User: I have an antibody Fv, a heavy and a light variable domain, aimed at an archaeal protein named Activator of Hsp90 ATPase homologue 1/2-like C-terminal domain-containing protein. How does the starting design sit on it? These are the sequences.
Target: MSKTFAIEQSYYFKSAPEKVFNALTEPKSLERWFLSKAKLVPKKGGSFSFDWIGGYHMTGNVKRFEPNKTVSFSWTDKLESGKVAKTLASFEVSGKGKGTLLRLHHTGFKDPEHFAECSSRWGYYLTNMKSVLDHRTDLRSKYDW
Starting design: VH: DVQLQESGPSLVKPSQTLSLTCSVTGDFFFLFRWSWIRKFPGNRLEYMGYVRSSGSTYYNPSLKSRISITRDTSKNQYYLDLNSVTTEDTATYYCANFYAVYWGQGTLVTVSA VL: DIVLTQSPATLSVTPGNSVSLSCRASQSISNDLHWYQQKSHESPRLLIKFASLLQSGIPSRFSGSGSGTDFTLSINSVETEDFGMYFCQQRQNGHRTFGGGTKLEIK

Structure prediction before any mutation:
């Protein structure tokens, strides 16, 4: 058994847990911070089709779905080598004070470079999710770092 | 939105270095890889390579002894340097993002004595 | 390198008729085949990604099919703005290659 890596990240939102969970599971909400186009059937086994600004595309299925608490996605990346990498991206939502704690647990990475790149992408997009939900600002169209 | 624009000389002499700039407006480098693609007379397209915001690169093996792709994150620019050009390097040069959804308008570079 | 062979090299069609353009890969590329259109004096435009997925903003008369080594771009009821060059591209194994193109021209 080869070593695998897991991404662990946490974000606090001023928004209520239901709003945070809806931003992970509603296509129109996903398009506000994460995607350019989303299709998603929000239930265990439901399919999804995600397109990002810039042209990246992914399909998969919802692996776990607990309304307002948990959603997990089969995460299938096409690596530069041409190999397909299958990982599991899991989100947990819980109340914290007047807002919400979001935890990302993304497991099954076998390639260190893929792990590092995906970790950086989550940092950007989940920061943007916080900006959109809590500050009504989409960094994707305005931020030039 | 993302917009790309190529700039640089339209004429380069054989044996010199072809140097082009791509200016990018809109979303910036952190999440994108930025590439160069060229179209030869006769409509053949060739992927030349890309650079990440980190500075790491990929080069087409047929070019890797002569090509350099760099970036300047403070100016929102990527660069192509192609060394030791010949008339066979005459082409229209495009900058594009990695998935080639966004393209510059292209710049014709002629290599001629 | 993965070689993409497009056929025919030139395709003459009367507007309103339908056409199919072929792209054949020298080895399996799964569904990692993408179609571009380039009209005179324009940059290439992405039409179809991953063999069959229509890019946002592209008319529904364009469609793509195939997997493995044999791929087809179809245009139902060709319009006058559709004339130009069509290229396939593969992205397998990090090195990207294009087909030689098909010129779509008025009959």
């Amino acid at each position: 058994m080869s070593k695998t890596f897991a991404i662990e990240q946490s974000y606090y939102f001023k928004s209520a847990p239901e709003k945070v969970f809806n931003a992970l599971t509603e296509p129109k909400s996903l398009e506000r911070w994460f995607l350019s186009k989303a299709k998603l059937v929000p239930k265990k086994g439901g399919s999804f089709s995600f397109d990002w600004i810039g042209g990246y595309h992914m399909t998969g299925n919802v692996k776990r779905f607990e309304p307002n608490k948990t959603v997990s996605f089969s995460w299938t990346d096409k690596l530069e080598s041409g190999k397909v990498a299958k990982t599991l991206a899991s989100f947990e939502v819980s109340g914290k004070g007047k807002g919400t704690l979001l935890r990302l647990h993304h497991t099954g990475f076998k390639d260190p470079e893929h792990f590092a790149e995906c970790s950086s992408r989550w940092g950007y997009y989940l920061t943007n999710m916080k900006s959109v939900l809590d500050h009504r600002t989409d960094l994707r169209s305005k931020y030039d770092w | 939105d993302v917009q790309l624009q190529e700039s640089g000389p339209s004429l380069v002499k054989p044996s010199q270095t072809l140097s082009l700039t791509c200016s990018v407006t809109g979303d910036f480098f952190f999440l994108f890889r930025w590439s160069w693609i060229r179209k030869f007379p006769g409509n053949r397209l060739e992927y030349m390579g890309y650079v990440r915001s980190s500075g790491s690169t990929y080069y087409n093996p047929s070019l890797k002894s002569r090509i350099s792709i760099t970036r300047d994150t403070s100016k929102n620019q990527y660069y192509l340097d192609l060394n030791s050009v010949t008339t066979e390097d005459t082409a229209t040069y495009y900058c594009a993002n990695f998935y080639a959804v966004y393209w510059g308008q292209g710049t014709l570079v002629t290599v001629s004595a | 390198d993965i070689v993409l062979t497009q056929s025919p090299a030139t395709l003459s069609v009367t507007p309103g008729n339908s056409v199919s353009l072929s792209c054949r890969a020298s080895q399996s590329i799964s569904n990692d085949l993408h179609w571009y259109q380039q009209k005179s004096h324009e940059s290439p435009r992405l039409l179809i990604k991953f063999a069959s997925l229509l890019q946002s903003g592209i008319p529904s008369r364009f469609s793509g099919s195939g997997s493995g080594t044999d791929f087809t771009l179809s245009i139902n009821s060709v319009e006058t703005e559709d004339f130009g060059m069509y290229f396939c591209q593969q992205r397998q194994n990090g090195h990207r290659t294009f087909g030689g193109g098909t010129k779509l021209e008025i009959k």

Model: Everything here, poses and outcomes alike, is a computer prediction; no assay stands behind it. H: and L: mark the binder's heavy and light chains, numbered straight along each chain, and residues without a prefix belong to the target.

In the modelled pose, the heavy chain covers most of the site. From CDR-H1, H:Phe30 and H:Leu31 lie against helix residues Arg121, Tyr124 and Tyr125 and against Trp145. H:Arg33 and H:Arg52 form salt bridges within an acidic patch, Glu80, Glu113 and Glu117, and H:Tyr50 hydrogen-bonds to Glu80. In CDR-H3, the H:Asn97 side chain hydrogen-bonds to the backbone of Gly54, while H:Tyr99 covers Gly54, Gly55 and Tyr56. The light chain adds two salt bridges, L:Asp32 to Lys78 and L:Lys49 to Asp51, and rests L:Phe50 and L:Leu53 on His57.

User: The first trial pairs H:Asn97 to Tyr in CDR-H3 with L:Asn93 to Ser in CDR-L3. Is it true that these substitutions would leave binding to the target unaffected?

Model: No, predicted binding would drop, so the working design stays as it is. H:Asn97 gives up its hydrogen bond to the Gly54 backbone, and the model cannot place Tyr97 reliably. L:Asn93 has only light contact with Glu80, Ser81 and Gly82, and Ser93 is not placed reliably either. A bulky ring may fit poorly where a small polar side chain sat, but the pair is not separated.

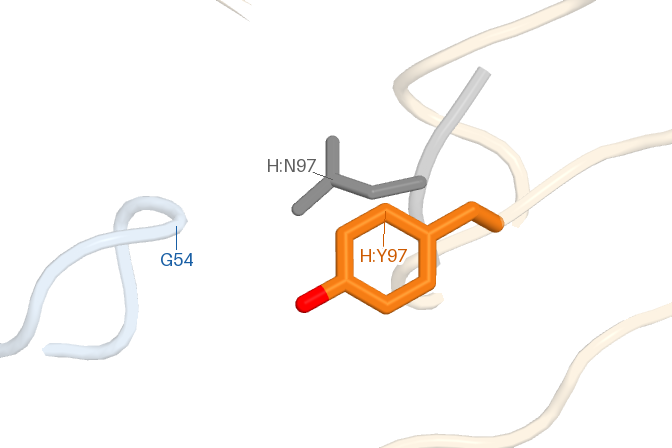
H:Asn97 to Tyr near Gly54 of the target, with the old side chain in gray, the new one in orange and the target in blue. These views use one predicted model apiece and draw its polar contacts as dashes; some don't hold up in repeat predictions, and the text doesn't count them.

User: Next come H:Phe30 to Tyr in CDR-H1 and L:Lys49 to Arg in the light-chain framework. Does this variant hold on to the target more tightly?

Model: Seemingly not; its predicted grip stays similar, and neither substitution is carried forward. H:Phe30 touches Tyr124 and Trp145, whereas Tyr30 keeps only Trp145, and H:Asp27 loses its contact with Arg140. L:Arg49 preserves the salt bridge to Asp51, as expected when one positive side chain replaces another.

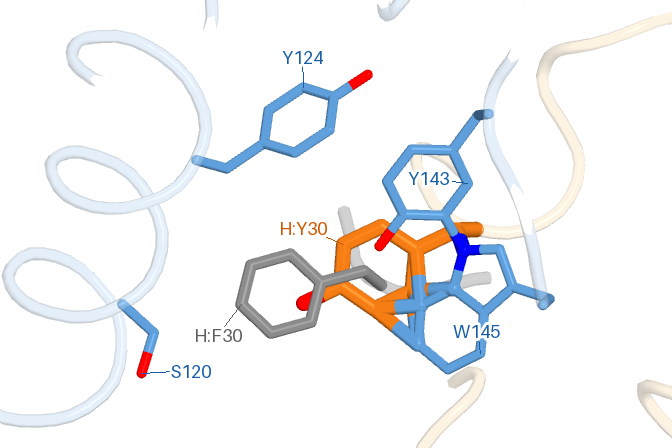
H:Phe30 to Tyr, with Ser120, Tyr124, Tyr143 and Trp145 of the target.

User: Now H:Leu31 to Met in CDR-H1 with H:Tyr99 to Thr in CDR-H3. If these were the only differences from the working design, would binding remain the same?

Model: No, it would decrease, by prediction, and the working design is kept. H:Leu31 lies against Arg121, Tyr124 and Tyr125, and H:Tyr99 against Gly54, Gly55 and Tyr56; neither replacement gets a dependable position. Thr lacks the broad aromatic surface of Tyr, which may matter here, though the trial cannot say which substitution costs more.

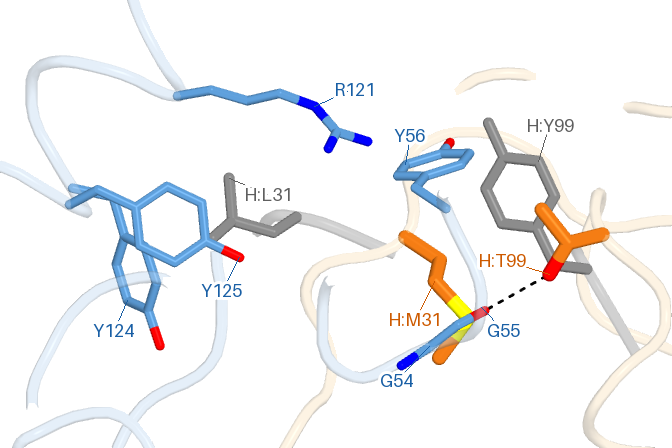
H:Tyr99 to Thr and H:Leu31 to Met, with Gly54, Gly55, Tyr56, Arg121, Tyr124 and Tyr125 of the target.

User: The fourth trial takes H:Leu31 to Ala and, in CDR-H2, H:Tyr50 to Arg. Is it true that these would leave binding to the target unaffected?

Model: Yes, essentially unaffected in the prediction, so the working design does not change. Ala31 loses the side-chain contacts with the helix, though its backbone hydrogen-bonds to Arg121. Arg50 replaces Tyr50's hydrogen bond to Glu80 with a salt bridge. That opposite-charge pairing may offset the lost greasy contact, but only the combination is tested.

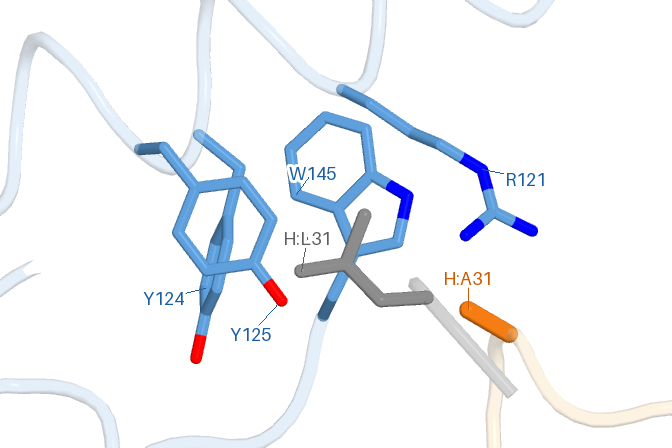
H:Leu31 to Ala, with Arg121, Tyr124, Tyr125 and Trp145 of the target.

User: What about H:Tyr50 to Asp together with L:Lys49 to Gly? Does this variant hold on to the target more tightly?

Model: Seemingly not; its predicted grip loosens, and both substitutions are dropped. H:Tyr50 hydrogen-bonds to Glu80 and L:Lys49 forms a salt bridge with Asp51, while neither new residue is modelled with confidence. Asp would bring negative charge towards Glu80, and Gly has no side chain to pair with Asp51. Either could contribute; the trial does not tell them apart.

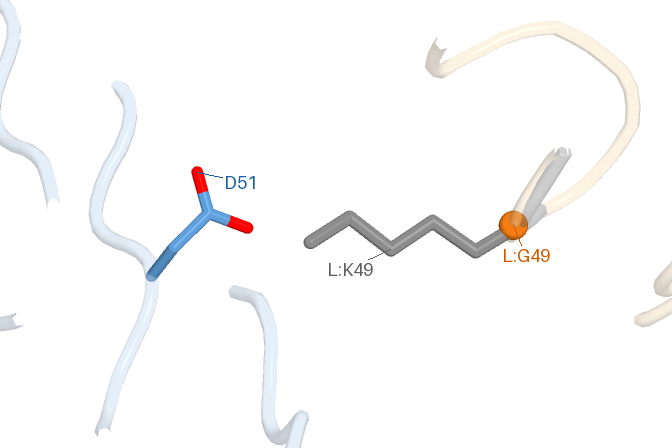
L:Lys49 to Gly near Asp51 of the target, with the variant laid onto the earlier design's pose.

User: The sixth trial joins H:Phe28 to Leu in CDR-H1 with L:Gln92 to Tyr in CDR-L3. If these were the only differences from the working design, would binding remain the same?

Model: No, it would increase, according to the prediction, and the pair enters the working design. H:Phe28 only grazes Asp144, whereas Leu28 settles against Ile53 and Tyr124, a greasier setting that may suit it. L:Gln92 hydrogen-bonds to Lys78; Tyr92 also does, but through its backbone. The two shares of the gain are not separated.

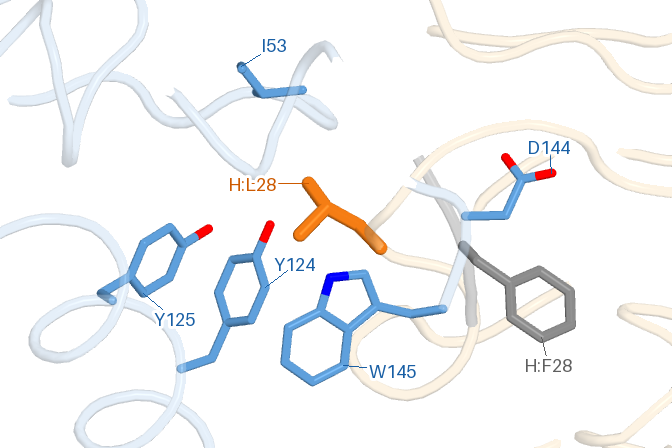
H:Phe28 to Leu, with Ile53, Tyr124, Tyr125, Asp144 and Trp145 of the target.

User: Then L:Ser30 to Asp in CDR-L1, alone. Is it true that it would leave binding to the target unaffected?

Model: Yes, essentially unaffected, as far as the prediction goes, and Ser30 stays. Neither Ser nor Asp makes a lasting contact with the target here, so the added negative charge probably has nothing close enough to act on.

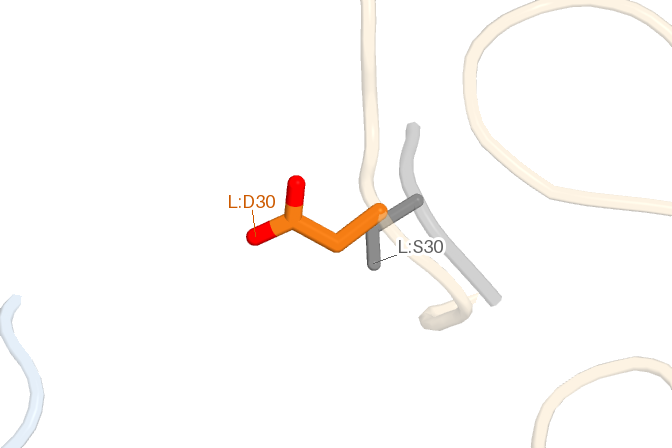
L:Ser30 to Asp, with no target residue close enough to be drawn.

User: Two CDR-H2 substitutions follow: H:Tyr50 to Met and H:Arg52 to Lys. Does this variant hold on to the target more tightly?

Model: Seemingly yes, by prediction, and both are carried forward. Met50 still lies against Glu80 but loses Tyr50's hydrogen bond to it. Arg52 has salt bridges to Glu80 and Glu113; Lys52 reaches both and Glu117 as well. Elsewhere, the H:Leu31 backbone gains a hydrogen bond to Arg121, and H:Asn76 comes to rest on Trp145. The wider charge pairing of Lys52 may help, though Met50 arrives with it.

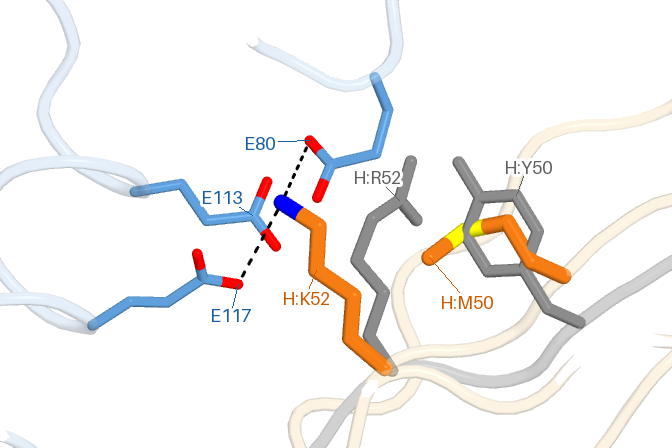
H:Arg52 to Lys and H:Tyr50 to Met, with Glu80, Glu113 and Glu117 of the target.

User: Now H:Ser54 to Ala in CDR-H2 with H:Tyr102 to Pro in CDR-H3. If these were the only differences from the working design, would binding remain the same?

Model: No, it would decrease, and the predicted loss is large; the working design stands. H:Ser54 hydrogen-bonds to Glu113, and H:Tyr102 lies against Gly54. Neither Ala54 nor Pro102 is placed with any certainty. Ala cannot make the side-chain hydrogen bond and Pro lacks the aromatic ring, so both may hurt, in unknown proportion.

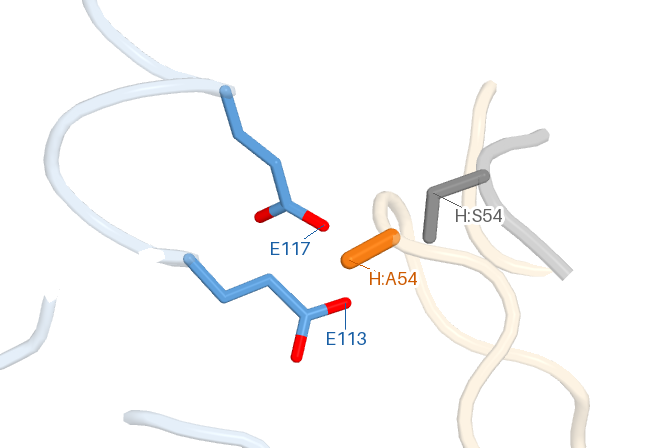
H:Ser54 to Ala near Glu113 and Glu117 of the target, with the variant laid onto the earlier design's pose.

User: The tenth trial returns H:Met50 to Tyr and changes L:Asp32 to Tyr in CDR-L1. Is it true that these would leave binding to the target unaffected?

Model: No, predicted binding would drop, so Met50 and Asp32 remain. H:Tyr50 regains the hydrogen bond to Glu80, but L:Tyr32 merely touches Lys78 where Asp32 had a salt bridge. H:Tyr102 gains Ile53, while H:Phe30 loses Trp145, H:Lys52 loses its packing against Glu80, and H:Ser56 loses a hydrogen bond to Glu113. The lost charge pair at Lys78 is a plausible cause, but not an isolated one.

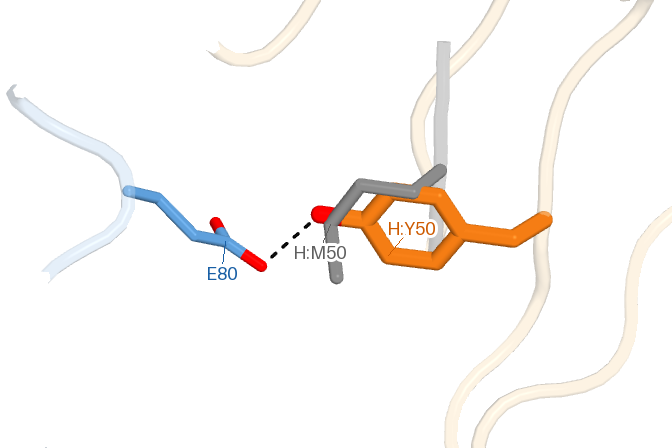
H:Met50 to Tyr near Glu80 of the target.

User: What if L:Asp32 to Tyr is made by itself? Does this variant hold on to the target more tightly?

Model: Seemingly not; its grip loosens, with a large predicted drop, and Asp32 is kept. Tyr32 again rests on Lys78 without the salt bridge, and H:Asn76 loses Trp145. With no second substitution to share the blame, this points to position 32 itself: a neutral ring probably cannot replace a negative charge facing Lys78.

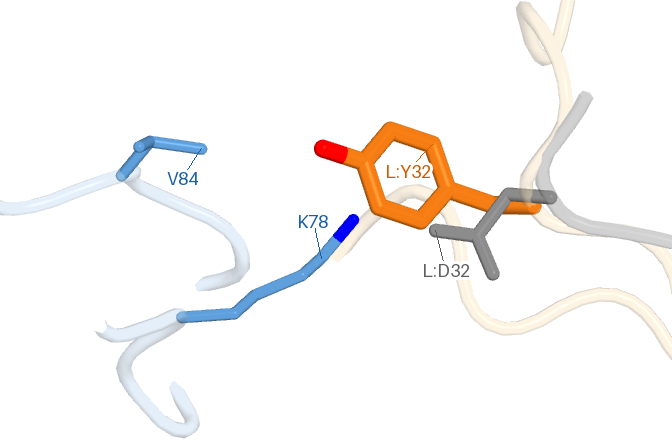
L:Asp32 to Tyr, with Lys78 and Val84 of the target.

User: Next, H:Ser54 to Arg in CDR-H2 and L:Gly94 to Leu in CDR-L3. If these were the only differences from the working design, would binding remain the same?

Model: No, it would decrease, on the model's estimate, and neither is adopted. Arg54 finds no stable partner, although its charge might seem to suit Glu113, which Ser54 hydrogen-bonds. Leu94 presses on Glu80, where Gly94 made only slight contact with Glu80, Ser81 and Gly82. Meanwhile H:Arg33 and H:Met50 lose contacts with Glu80, and H:Arg33 loses its salt bridge to Glu117. Added bulk may disturb these neighbours, but its source is unresolved.

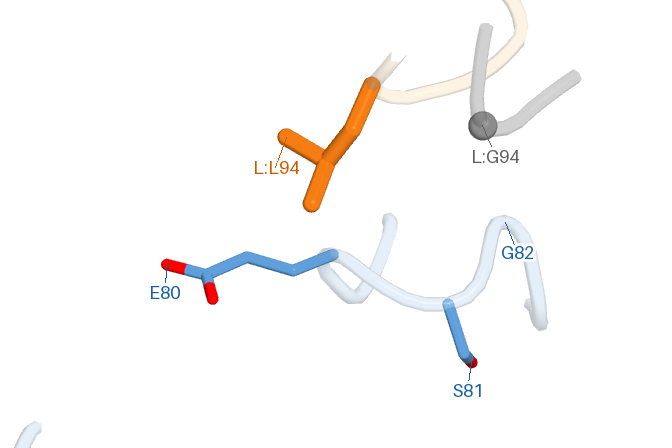
L:Gly94 to Leu, with Glu80, Ser81 and Gly82 of the target.

User: Then H:Met50 to Lys with H:Asn97 to Phe. Is it true that these would leave binding to the target unaffected?

Model: No, binding would drop, and by a wide margin in the prediction; the working design is unchanged. Met50 had lain against Glu80 and Asn97 had hydrogen-bonded to the Gly54 backbone, but neither replacement has a trustworthy position. Phe cannot make that side-chain hydrogen bond, which may contribute. Charge alone would favor Lys beside Glu80, so the contacts leave its part unexplained.

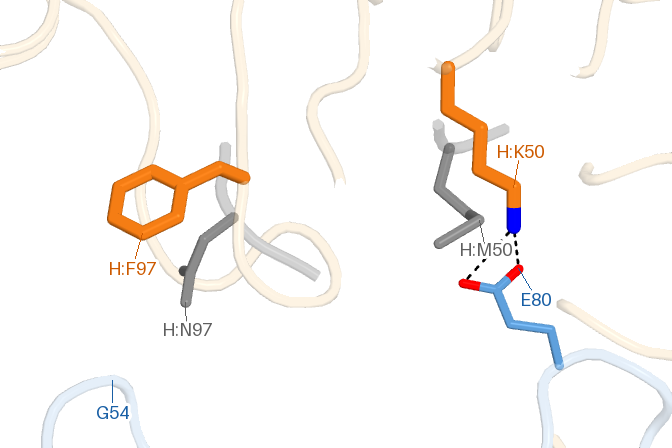
H:Met50 to Lys and H:Asn97 to Phe, with Gly54 and Glu80 of the target.

User: Now H:Ser53 to Arg in CDR-H2, alone. Does this variant hold on to the target more tightly?

Model: Seemingly not; its predicted grip stays similar, and Ser53 is retained. Neither side chain keeps a lasting contact with the target. Arg adds length and positive charge, but apparently without a stable partner to use them on.

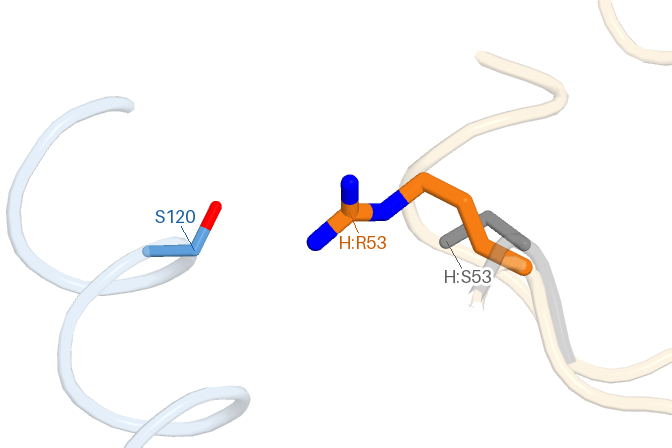
H:Ser53 to Arg near Ser120 of the target.

User: The next trial puts H:Lys52 back to Arg, with Met50 still in place. If this were the only difference from the working design, would binding remain the same?

Model: No, it would decrease, the prediction says, so Lys52 stays. Lys52 has salt bridges to Glu80, Glu113 and Glu117, but Arg52 keeps only the one to Glu80. H:Arg33 also loses its salt bridge to Glu117, H:Ser56 its hydrogen bond to Glu113, and H:Asn76 its hydrogen bond to the Trp145 backbone. Both side chains are positive, so charge alone is not the answer; Lys seems to fit this acidic cluster better.

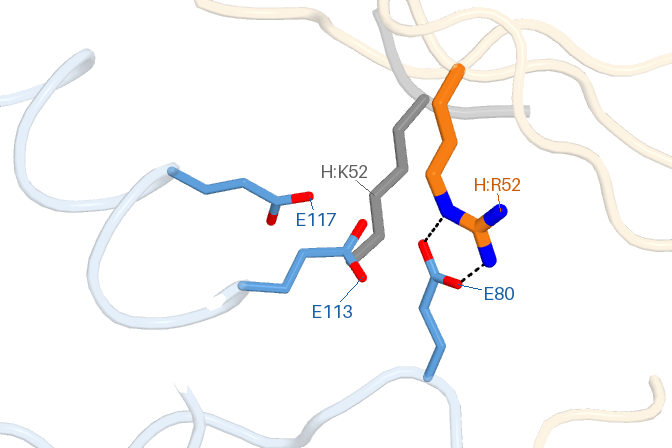
H:Lys52 to Arg, with Glu80, Glu113 and Glu117 of the target.

User: And H:Arg33 to Trp in CDR-H1, again alone? Is it true that it would leave binding to the target unaffected?

Model: No, predicted binding would rise, and Trp33 joins the working design. Arg33 has salt bridges to Glu80 and Glu117 but also sits close to Arg121, a like charge. Trp33 lies against Glu80 and Glu117 and hydrogen-bonds to Glu117. H:Phe30 loses Trp145, and H:Asn76 its hydrogen bond to that residue's backbone. Relief from the repulsion near Arg121 may outweigh the lost salt bridges.

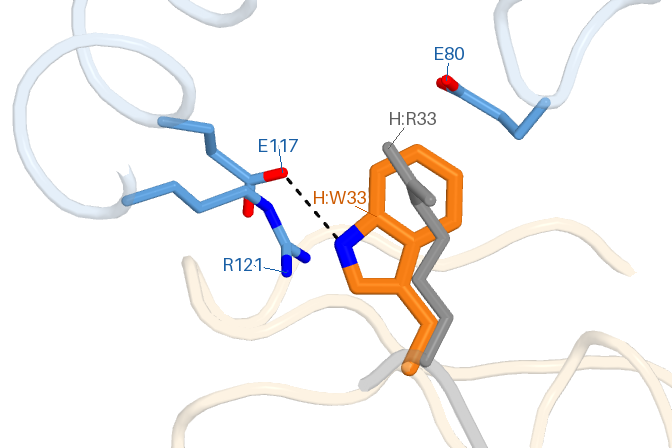
H:Arg33 to Trp, with Glu80, Glu117 and Arg121 of the target.

User: Where does the working design end up?

Model: This last version is the best overall, predicted to be far better than the start. It carries H:Phe28 to Leu, H:Arg33 to Trp, H:Tyr50 to Met, H:Arg52 to Lys and L:Gln92 to Tyr.
Final design: VH: DVQLQESGPSLVKPSQTLSLTCSVTGDLFFLFWWSWIRKFPGNRLEYMGMVKSSGSTYYNPSLKSRISITRDTSKNQYYLDLNSVTTEDTATYYCANFYAVYWGQGTLVTVSA VL: DIVLTQSPATLSVTPGNSVSLSCRASQSISNDLHWYQQKSHESPRLLIKFASLLQSGIPSRFSGSGSGTDFTLSINSVETEDFGMYFCQQRYNGHRTFGGGTKLEIK

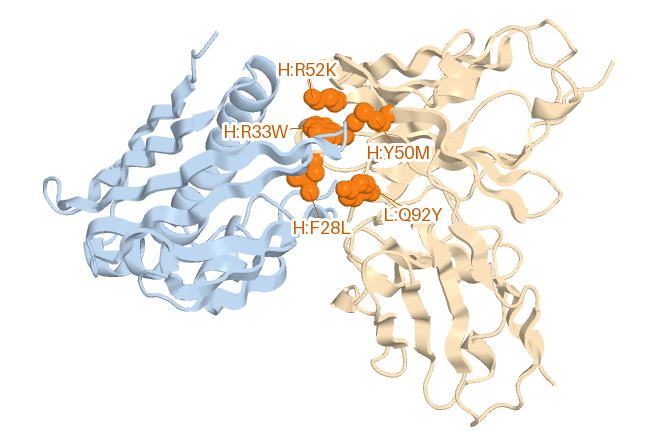
The whole final complex, with the target in pale blue, the binder in pale orange and the side chains that differ from the start as orange spheres.

User: So what does this target want from a binder?

Model: The predictions favor a positive side chain at H:52 facing Glu80, Glu113 and Glu117, with Lys preferred over Arg once Met50 is present. Beside it, they favor Trp at H:33, so not every position near these acids needs a positive charge. At H:50, Met belongs to the best design, but its own share is never isolated; Asp and Lys there appear only in pairs that fare worse.

On the light chain, the clearest lesson is to keep a negative charge at L:32 for Lys78. A positive residue at L:49 suits Asp51, and Lys and Arg look interchangeable there, though Arg is tested only alongside another substitution.

Around Gly54 to Tyr56, the predictions favor keeping H:Asn97, H:Tyr99 and H:Tyr102. Large aromatics at H:97, Thr at H:99 and Pro at H:102 all occur in losing pairs, so caution is wiser than a firm rule. The same goes for keeping H:Ser54 near Glu113 and L:Gly94 near Glu80 and Ser81. Leu at H:28 offers a greasy contact, with its credit shared with L:Tyr92. Positions without a steady contact, such as L:30 and H:53, offer little: adding charge there changes almost nothing in the predictions.